The target is the beta subunit of an aromatic-ring-hydroxylating dioxygenase from Pseudomonadota, and the binder is a 78-residue minibinder.

Target sequence: MTAMIRTAETDIALRGRVRDLYDAYYDTLDDVRLTDWPDFFMADCLYRVIPRENFERGYTLSTMQAESRGMLQDRVTGLTTTQMYAPRYYRRFPGPLRISAGPEGIRTRHNLLIVQTLIDRQSEIVLSAVCHDRIVEEDGRLYFAERIVVIDSEMIPNSLIYPA

Starting binder: GLSLKEAREKLAEEAPDVVRSKDFQYLFETLQSNPQYIFIKLDFSDALSRILKKNPGDKEKIKEEAEQAVRLFKRQLQ

This is the structural model for those sequences.
């Protein structure tokens, strides 16, 4: 088998594995399986929700940031022990996935729309974003090393309650 | 990271004009008084902690970034 044929077959299989990661990730969040959410990330990771202007200017100021799986676990603990918010559903709608493999892992980019629905209310958009992610493999499984959610609006009323 | 009160204390040393501003005072008082904003409070205090840690002794940079943080987090009180 030539290197080109093997590379093409590897790229197809890799894209399938990356898509499976995102399907599982968004299913987990949409089903409110919050205790599983940090397990999608490396122990050392970066998760950011950041306004587009800040991202484009290279500013580090984020609306929300976690620098480890442990910090993500802490946020989940806060969400599961705090009952300050009216019940609602989130539904994540990812756009087409762009994938680029390189020496630092797999870099991906996709648009993300999150719709929230409060009980007996119309569904409304809570977040319009572009996600810039870096994915790595450890022990045969894919994990997020970086997930940077670049939001189009600096305003997310009452914060983004559930993770993107 | 720092609590919001601890972050204000350190910010008062590094960028007192920010702490004295109407926007900061409004944001601080609102977050301290309203438990429904607990995650905005934690995210704001965490942002201030990172600004202070990343820019030790650079009062101009701390002032600039803290002003941006105040603007960003004040908008989330809707």
């Amino acid at each position: 088998m030539t290197a080109m044929i093997r590379t093409a077959e590897t790229d197809i299989a890799l894209r399938g594995r990356v898509r499976d990661l995102y399907d599982a990730y968004y299913d987990t969040l949409d089903d409110v399986r919050l205790t599983d959410w940090p397990d999608f990330f490396m122990a050392d990771c970066l998760y950011r929700v950041i306004p587009r202007e800040n991202f484009e200017r290279g500013y580090t100021l984020s609306t929300m940031q976690a620098e480890s799986r442990g910090m993500l676990q802490d946020r989940v603990t806060g969400l599961t022990t705090t009952q300050m918010y009216a019940p609602r559903y989130y539904r994540r709608f990812p756009g087409p996935l762009r994938i680029s493999a390189g020496p630092e892992g797999i870099r991906t980019r996709h648009n993300l729309l999150i719709v929230q629905t409060l009980i007996d209310r119309q569904s409304e958009i809570v977040l319009s974003a572009v996600c810039h992610d870096r994915i790595v493999e450890e022990d045969g499984r894919l994990y997020f090393a970086e997930r940077i959610v670049v939001i189009d609006s600096e305003m997310i009323p009452n914060s983004l309650i559930y993770p993107a | 990271g720092l609590s919001l009160k601890e972050a204000r204390e350190k910010l008062a040393e590094e960028a007192p004009d920010v702490v004295r501003s109407k926007d900061f005072q409004y944001l601080f008082e609102t977050l301290q008084s309203n438990p429904q904003y607990i995650f905005i409070k934690l995210d704001f205090s965490d942002a201030l902690s990172r600004i202070l840690k990343k820019n030790p002794g650079d009062k101009e940079k701390i002032k600039e970034e803290a002003e941006q943080a105040v603007r960003l987090f004040k908008r989330q009180l809707q």

The site combines a strand bearing Thr63 to Gln65, a helix bearing Arg75 and Leu79, and loops around Leu61, Tyr85 and Glu154 to Ile161. The binder meets it mainly through helices 4 and 5. All structures and binding outcomes here are computational predictions, not measurements. Each trial modifies the working design, the best so far, and is compared with it.

## Trial 1: Y37F

Y37F removes the hydroxyl from Tyr37, a binder loop residue resting against target Asn158. The variant shows approximate parity in predicted affinity and is set aside. Phe37 only grazes Asn158, suggesting that neither the hydroxyl nor close packing here contributes much.

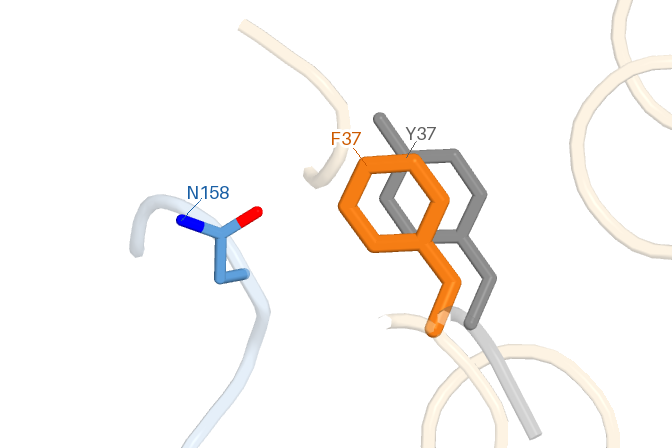
Y37F beside target Asn158, with the old side chain in gray, the new in orange and the target in blue. Throughout, dashed lines are the polar contacts of just the one model drawn; the text goes by what most predictions agree on, which may be fewer bonds.

## Trial 2: I38Y, R75K

Binder Ile38 in helix 4 brushes target Thr82, while binder Arg75 in helix 5 pairs with target Glu154 and lies against Met155. Against the target, I38Y with R75K makes for a better predicted binder, and both are kept. Tyr38 covers target Thr82 and Met84, Lys75 retains the salt bridge, and binder Gln76 gains a hydrogen bond to the target's Ile156 backbone. The larger ring may bury more surface, but either edit could be responsible.

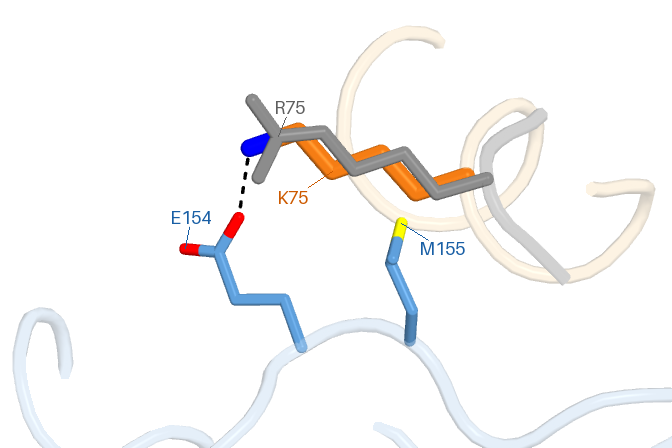
R75K with target Glu154 and Met155.

## Trial 3: K5E

K5E reverses the charge of binder Lys5, in helix 1, which has no lasting contact with the target. Predicted affinity after K5E is essentially unchanged, and Lys5 stays. Glu5 also finds no partner, as expected away from the interface.

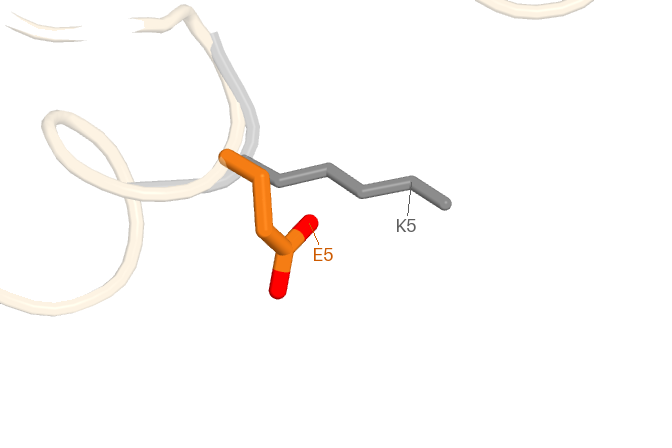
K5E, with no target residue near enough to draw.

## Trial 4: I40V

I40V shortens binder Ile40 in helix 4, which sits against target Asn158 and Ser159. Carrying I40V, the binder is predicted to attach more firmly, and the edit is kept. Valine touches the same residues, so the contacts do not explain the gain; a smaller branched side chain may simply fit this loop more comfortably.

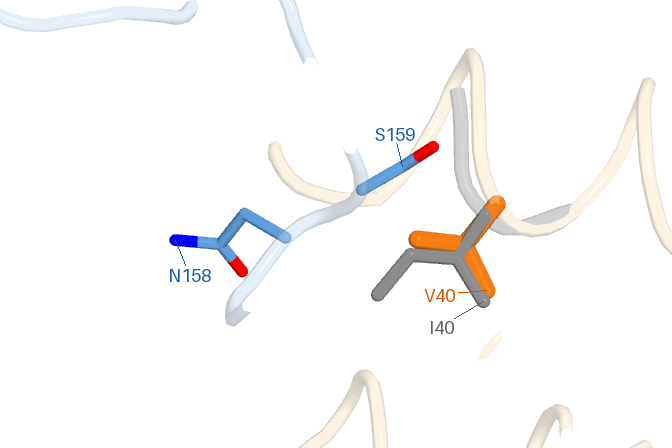
I40V with target Asn158 and Ser159.

## Trial 5: R50A, L72F

Binder Arg50 in helix 4 lies along target Gln65, and Leu72 in helix 5 nestles among target Pro51, Leu61 and Glu154. The R50A, L72F variant shows a large loss of predicted affinity and is discarded. No reliable binding arrangement emerges. Phenylalanine may crowd the leucine's niche, or alanine may give up useful packing.

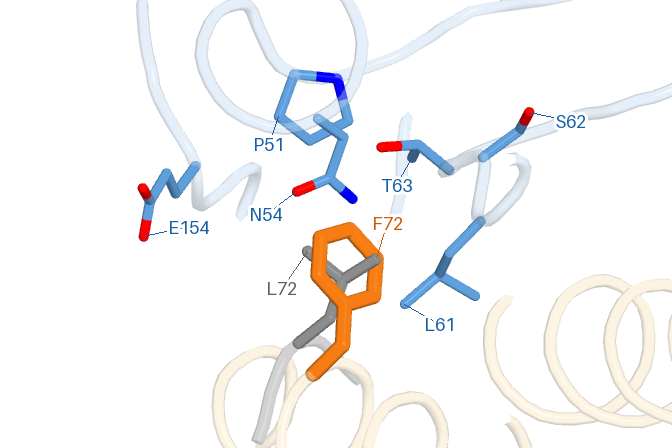
L72F with target Pro51, Leu61, Thr63 and Glu154.

## Trial 6: D43M, R50K

In helix 4, binder Asp43 forms a salt bridge with target Arg75, hydrogen bonds to Ser159 and touches Met64, while binder Arg50 meets target Gln65. D43M with R50K makes for a far worse predicted binder, and neither is kept. The binder cannot be placed with confidence. Methionine's inability to replace those polar bonds is a plausible cause, although R50K may contribute.

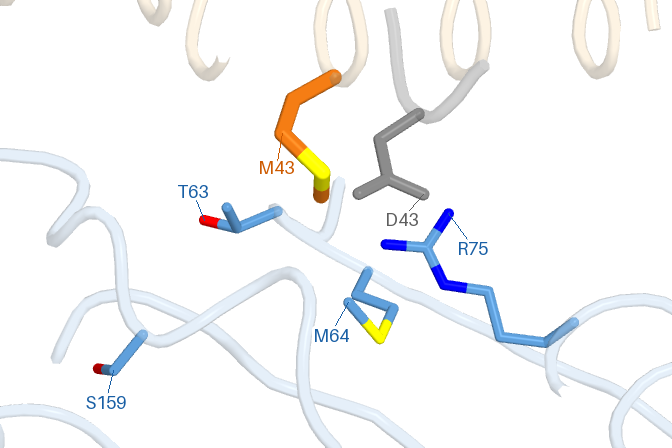
D43M with target Thr63, Met64, Arg75 and Ser159.

## Trial 7: D43N, Q68R

D43N neutralizes the binder aspartate paired with target Arg75, and Q68R replaces a helix 5 glutamine that skims target Tyr59 and Leu61. Predicted affinity after these edits is improved, and both enter the working design. Asn43 hydrogen bonds to target Arg75, Ser159 and the Thr63 backbone, while Arg68 lies against target Tyr59. Binder Gln76 exchanges bonds to the target's Glu154 and Ile156 backbones for one to Ser159. An amide that both donates and accepts hydrogen bonds may suit this site, though the arginine's packing could equally matter.

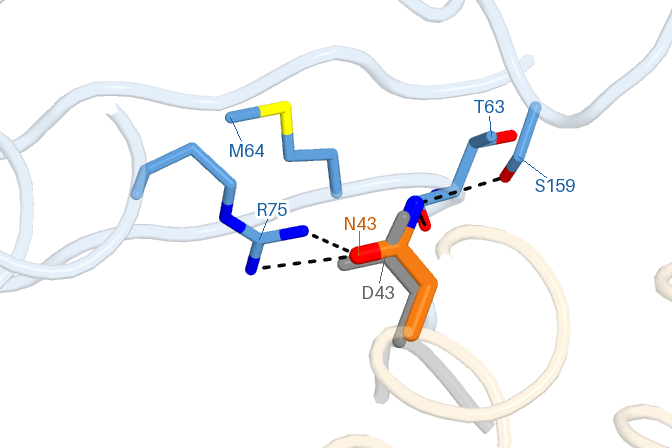
D43N with target Thr63, Met64, Arg75 and Ser159.

## Trial 8: Y37N, Y38S, L42Q, F73Q

Polar side chains replace binder Tyr37, Tyr38 and Phe73, which rest on target Asn158, Thr82 and Thr63 respectively, and binder Leu42, which grazes target Arg75. Carrying all four edits, the binder is expected to attach much less firmly, and none is retained. The modelled complex is uncertain. Removing so much aromatic and aliphatic surface probably weakens interface packing or the binder's own fold.

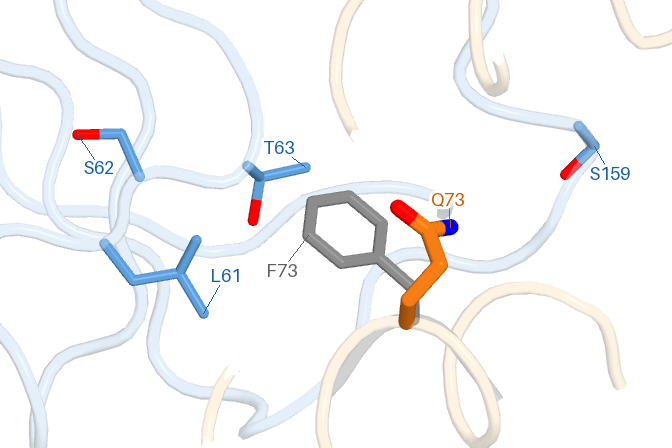
F73Q with target Leu61, Ser62, Thr63 and Ser159.

## Trial 9: L42F, D46P, R68V, Q78N

Binder Leu42 and Asp46 in helix 4 lightly touch target Arg75, binder Arg68 covers target Tyr59, and the terminal Gln78 has no steady partner. The variant replacing all four shows a large loss of predicted affinity and is dropped. It has no dependable docked structure. Proline may disrupt helix 4 by removing a backbone hydrogen bond donor, but its effect is not isolated.

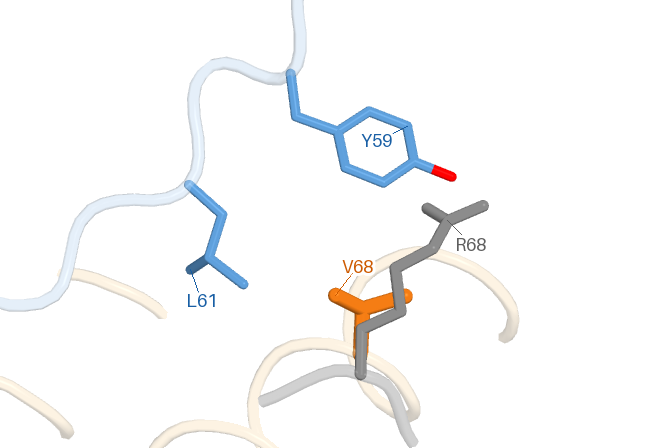
R68V with target Tyr59 and Leu61.

## Trial 10: Y38F, R68K

These conservative edits alter binder Tyr38, against target Thr82, and binder Arg68, against target Tyr59. Together they make for an essentially unchanged predicted binder and are not adopted. Phe38 still meets Thr82, Lys68 only brushes Tyr59 and Leu61, and binder Arg50 gains a bond to the target's Gln65 backbone. The hydroxyl and the arginine's packing appear dispensable, unless opposing effects cancel.

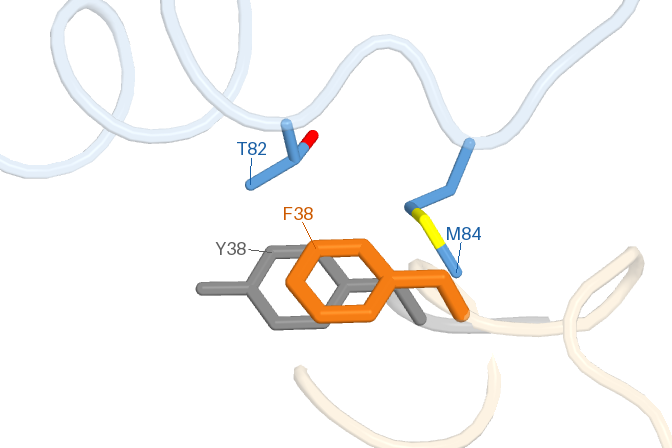
Y38F with target Thr82 and Met84.

## Trial 11: Q36E, K53R, K63A, E65D

The binder's loop residue Gln36 skims target Met84 and Asn158, whereas its Lys53 in helix 4 and Lys63 and Glu65 in helix 5 make no persistent contact. Predicted affinity after the four edits is improved, and all are carried forward. Binder Arg53 and its neighbor Lys54 now form salt bridges with target Glu67; Glu36 remains marginal, and Ala63 and Asp65 stay off the interface. Binder Asn43 also switches its backbone partner from target Thr63 to Leu160. The new charge pairing is a plausible explanation, though untested alone.

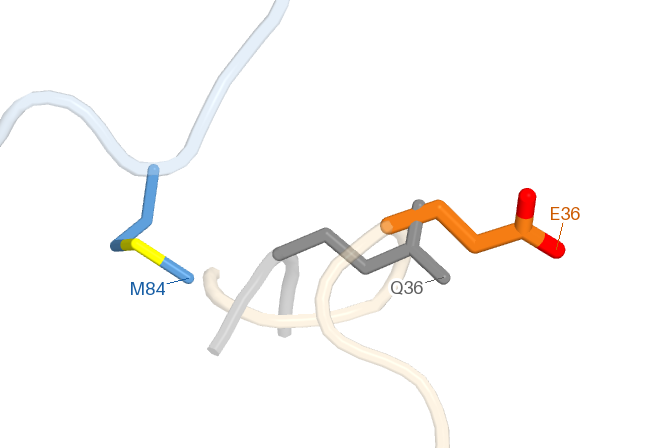
Q36E with target Met84.

## Trial 12: Y37N, N43V

Binder Tyr37 leans on target Asn158, and binder Asn43 hydrogen bonds to target Arg75, Ser159 and the Leu160 backbone. Carrying Y37N and N43V, the binder is predicted to attach much less firmly, so both are rejected. Its position on the target is unresolved. Valine's side chain cannot hydrogen bond and may leave those polar groups unsatisfied, although Y37N may share the blame.

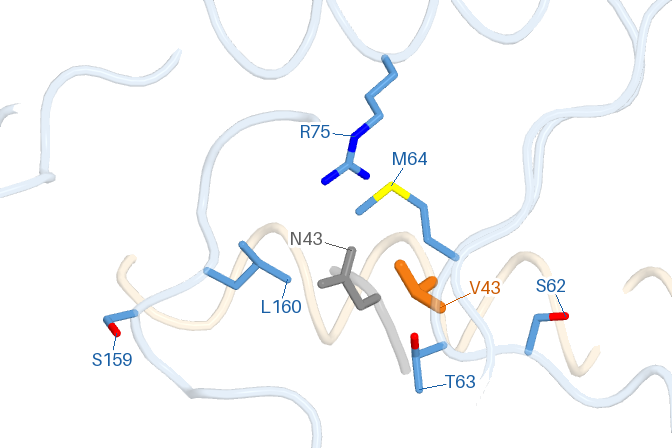
N43V with target Thr63, Arg75, Ser159 and Leu160.

## Trial 13: N43D, D46N

N43D returns the binder's hydrogen-bonding Asn43 to aspartate, and D46N neutralizes Asp46, at the fringe of target Arg75. The pair makes for a worse predicted binder and is not kept. Asp43 regains the salt bridge to target Arg75 and holds Ser159 but lacks the Leu160 backbone bond, and Asn46 has no steady contact. The bridge from binder Lys54 to target Glu67 also disappears. With trial 7, this suggests that a donor at position 43 is worth more than a charge, though neither trial isolates it.

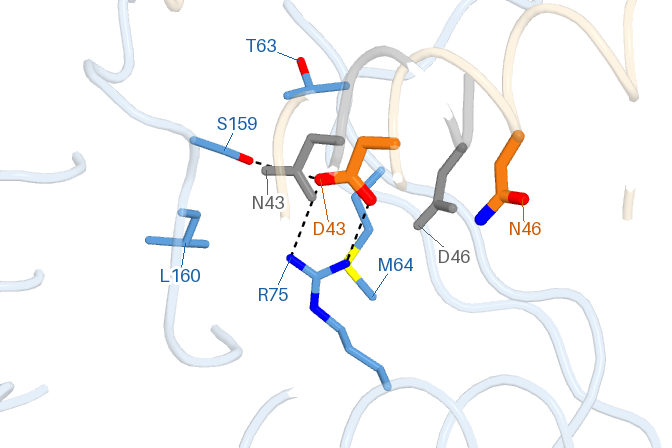
N43D and D46N with target Met64, Arg75, Ser159 and Leu160.

## Trial 14: Y37F, L72P

Y37F again alters the binder ring beside target Asn158, while L72P replaces the leucine among target Pro51, Leu61 and Glu154. Predicted affinity after these edits is sharply reduced, and the working design stands. Pro72 reaches only Glu154, and binder Phe73 loses target Thr63. Because Y37F alone is about neutral in trial 1, proline is the likely cause, removing hydrophobic packing and perhaps distorting helix 5.

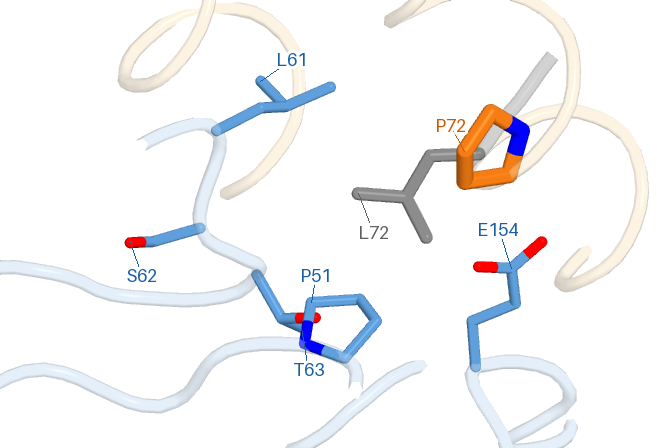
L72P with target Pro51, Leu61, Thr63 and Glu154.

## Trial 15: P35K, Y37D

These edits put charges in the binder loop where Pro35 grazes target Met84 and Tyr37 meets target Asn158. Carrying both, the binder is expected to attach with about equal firmness, and neither is adopted. Lys35 lies against Met84, Asp37 leaves the interface, and binder Glu36 gains a backbone hydrogen bond to Asn158. The ring at 37 thus seems replaceable, perhaps with compensation, which points toward N43V as the main problem in trial 12.

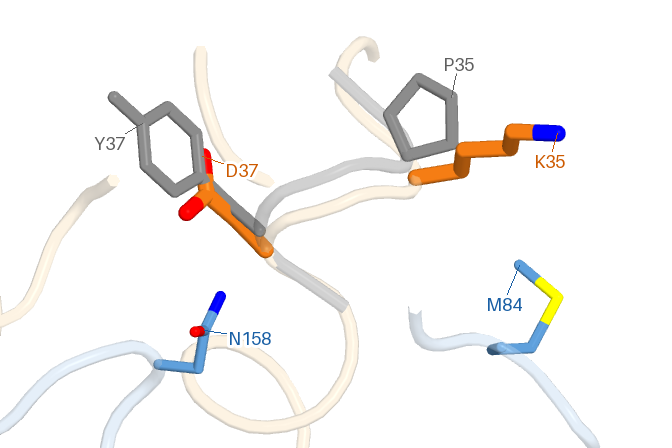
P35K and Y37D with target Met84 and Asn158.

## Trial 16: F39I

F39I replaces binder Phe39 in helix 4, which occupies a hydrophobic patch of target Leu79, Tyr85 and Ile161. The variant shows near parity in predicted affinity, and Phe39 stays. Ile39 reaches the same residues, and backbone hydrogen bonds to Tyr85 appear, while binder Asn43 loses its bonds to target Ser159 and Leu160. The patch apparently accepts aliphatic bulk, with the polar gains and losses possibly balancing.

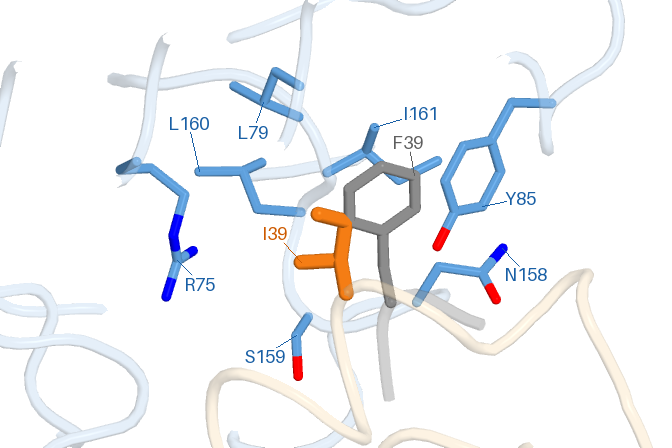
F39I with target Leu79, Tyr85, Ser159 and Ile161.

## Trial 17: P35E, Y38V, F39V, A69Y

Binder Pro35 borders target Met84, Tyr38 covers target Thr82 and Met84, Phe39 fills the hydrophobic patch, and Ala69 in helix 5 meets target Leu61. Together the four edits make for a far worse predicted binder and are discarded. Glu35 and Tyr69 contact the same partners as before, but Val38 exchanges Met84 for target Tyr85, Val39 loses target Leu79, and binder Val40 leaves target Asn158 and Ser159. The new valines may be too small, or Tyr69 may displace the binder.

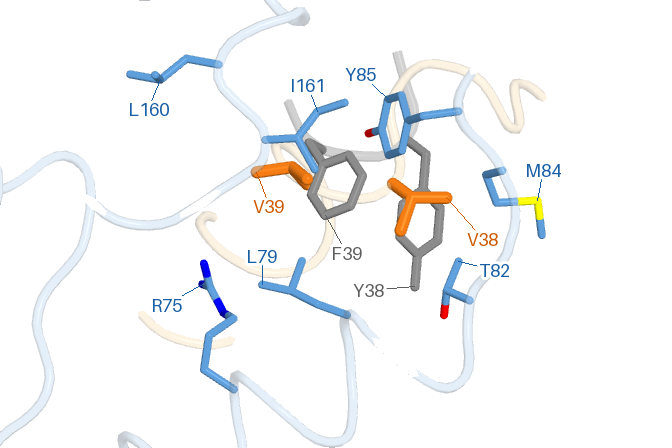
F39V and Y38V with target Leu79, Thr82, Met84, Tyr85 and Ile161.

## Trial 18: Q78W

Q78W enlarges the binder's last residue, which in the working design touches target Pro157. Predicted affinity after Q78W is about unchanged, and Gln78 is retained. Trp78 spreads over target Met155, Ile156 and Pro157 and makes a backbone bond with Asn158, while binder Lys54 loses target Glu67. Extra contact at a chain end may be worth little, or may be offset elsewhere.

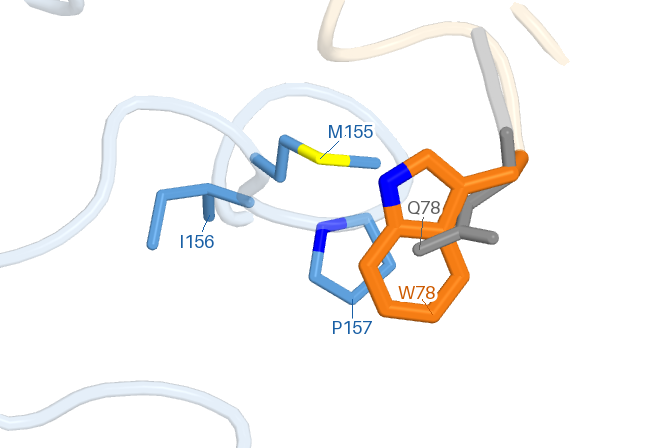
Q78W with target Met155, Ile156 and Pro157, the old binder overlaid on the new pose.

## Final design and target preferences

The best design overall comes from trial 11 and carries Q36E, I38Y, I40V, D43N, K53R, K63A, E65D, Q68R and R75K. It is predicted to bind far better than the starting binder, with a confidently modelled interface.

Final binder: GLSLKEAREKLAEEAPDVVRSKDFQYLFETLQSNPEYYFVKLNFSDALSRILRKNPGDKEKIAEDAERAVRLFKKQLQ

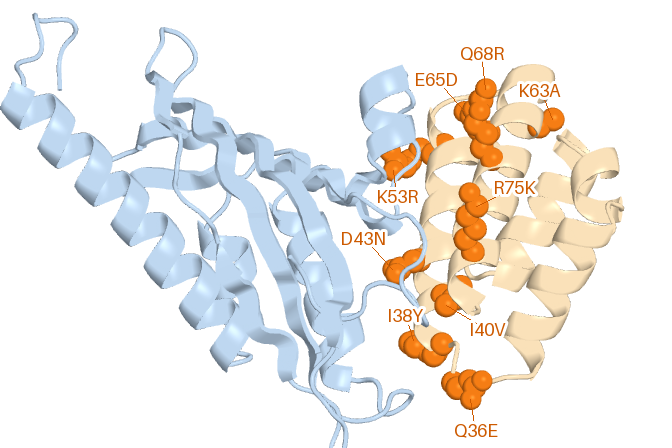
The final complex, with the target in pale blue, the binder in pale orange and side chains differing from the start as orange spheres.

On binder helix 4, the predictions favor an aromatic ring at 38 over target Thr82 and Met84, and phenylalanine or isoleucine at 39 against target Leu79, Tyr85 and Ile161. They favor compact valine at 40, the only gain traced to a single edit. Asparagine appears best suited to 43, where it bonds to target Arg75, Ser159 and nearby backbone. Further along, binder Arg50 meets target Gln65, and basic residues at 53 and 53's neighbor 54 complement target Glu67.

On helix 5, the favored design places Ala69 and Leu72 against target Leu61, Phe73 against target Thr63, a positive charge at 75 beside target Glu154, and Gln76 in hydrogen bonds with the target loop that follows. Binder positions 5, 37 and 78 appear more permissive. The predictions argue against proline within either helix, a nonpolar residue at 43, and shrinking several interface aromatics at once, although each of these cautions rests on combined edits.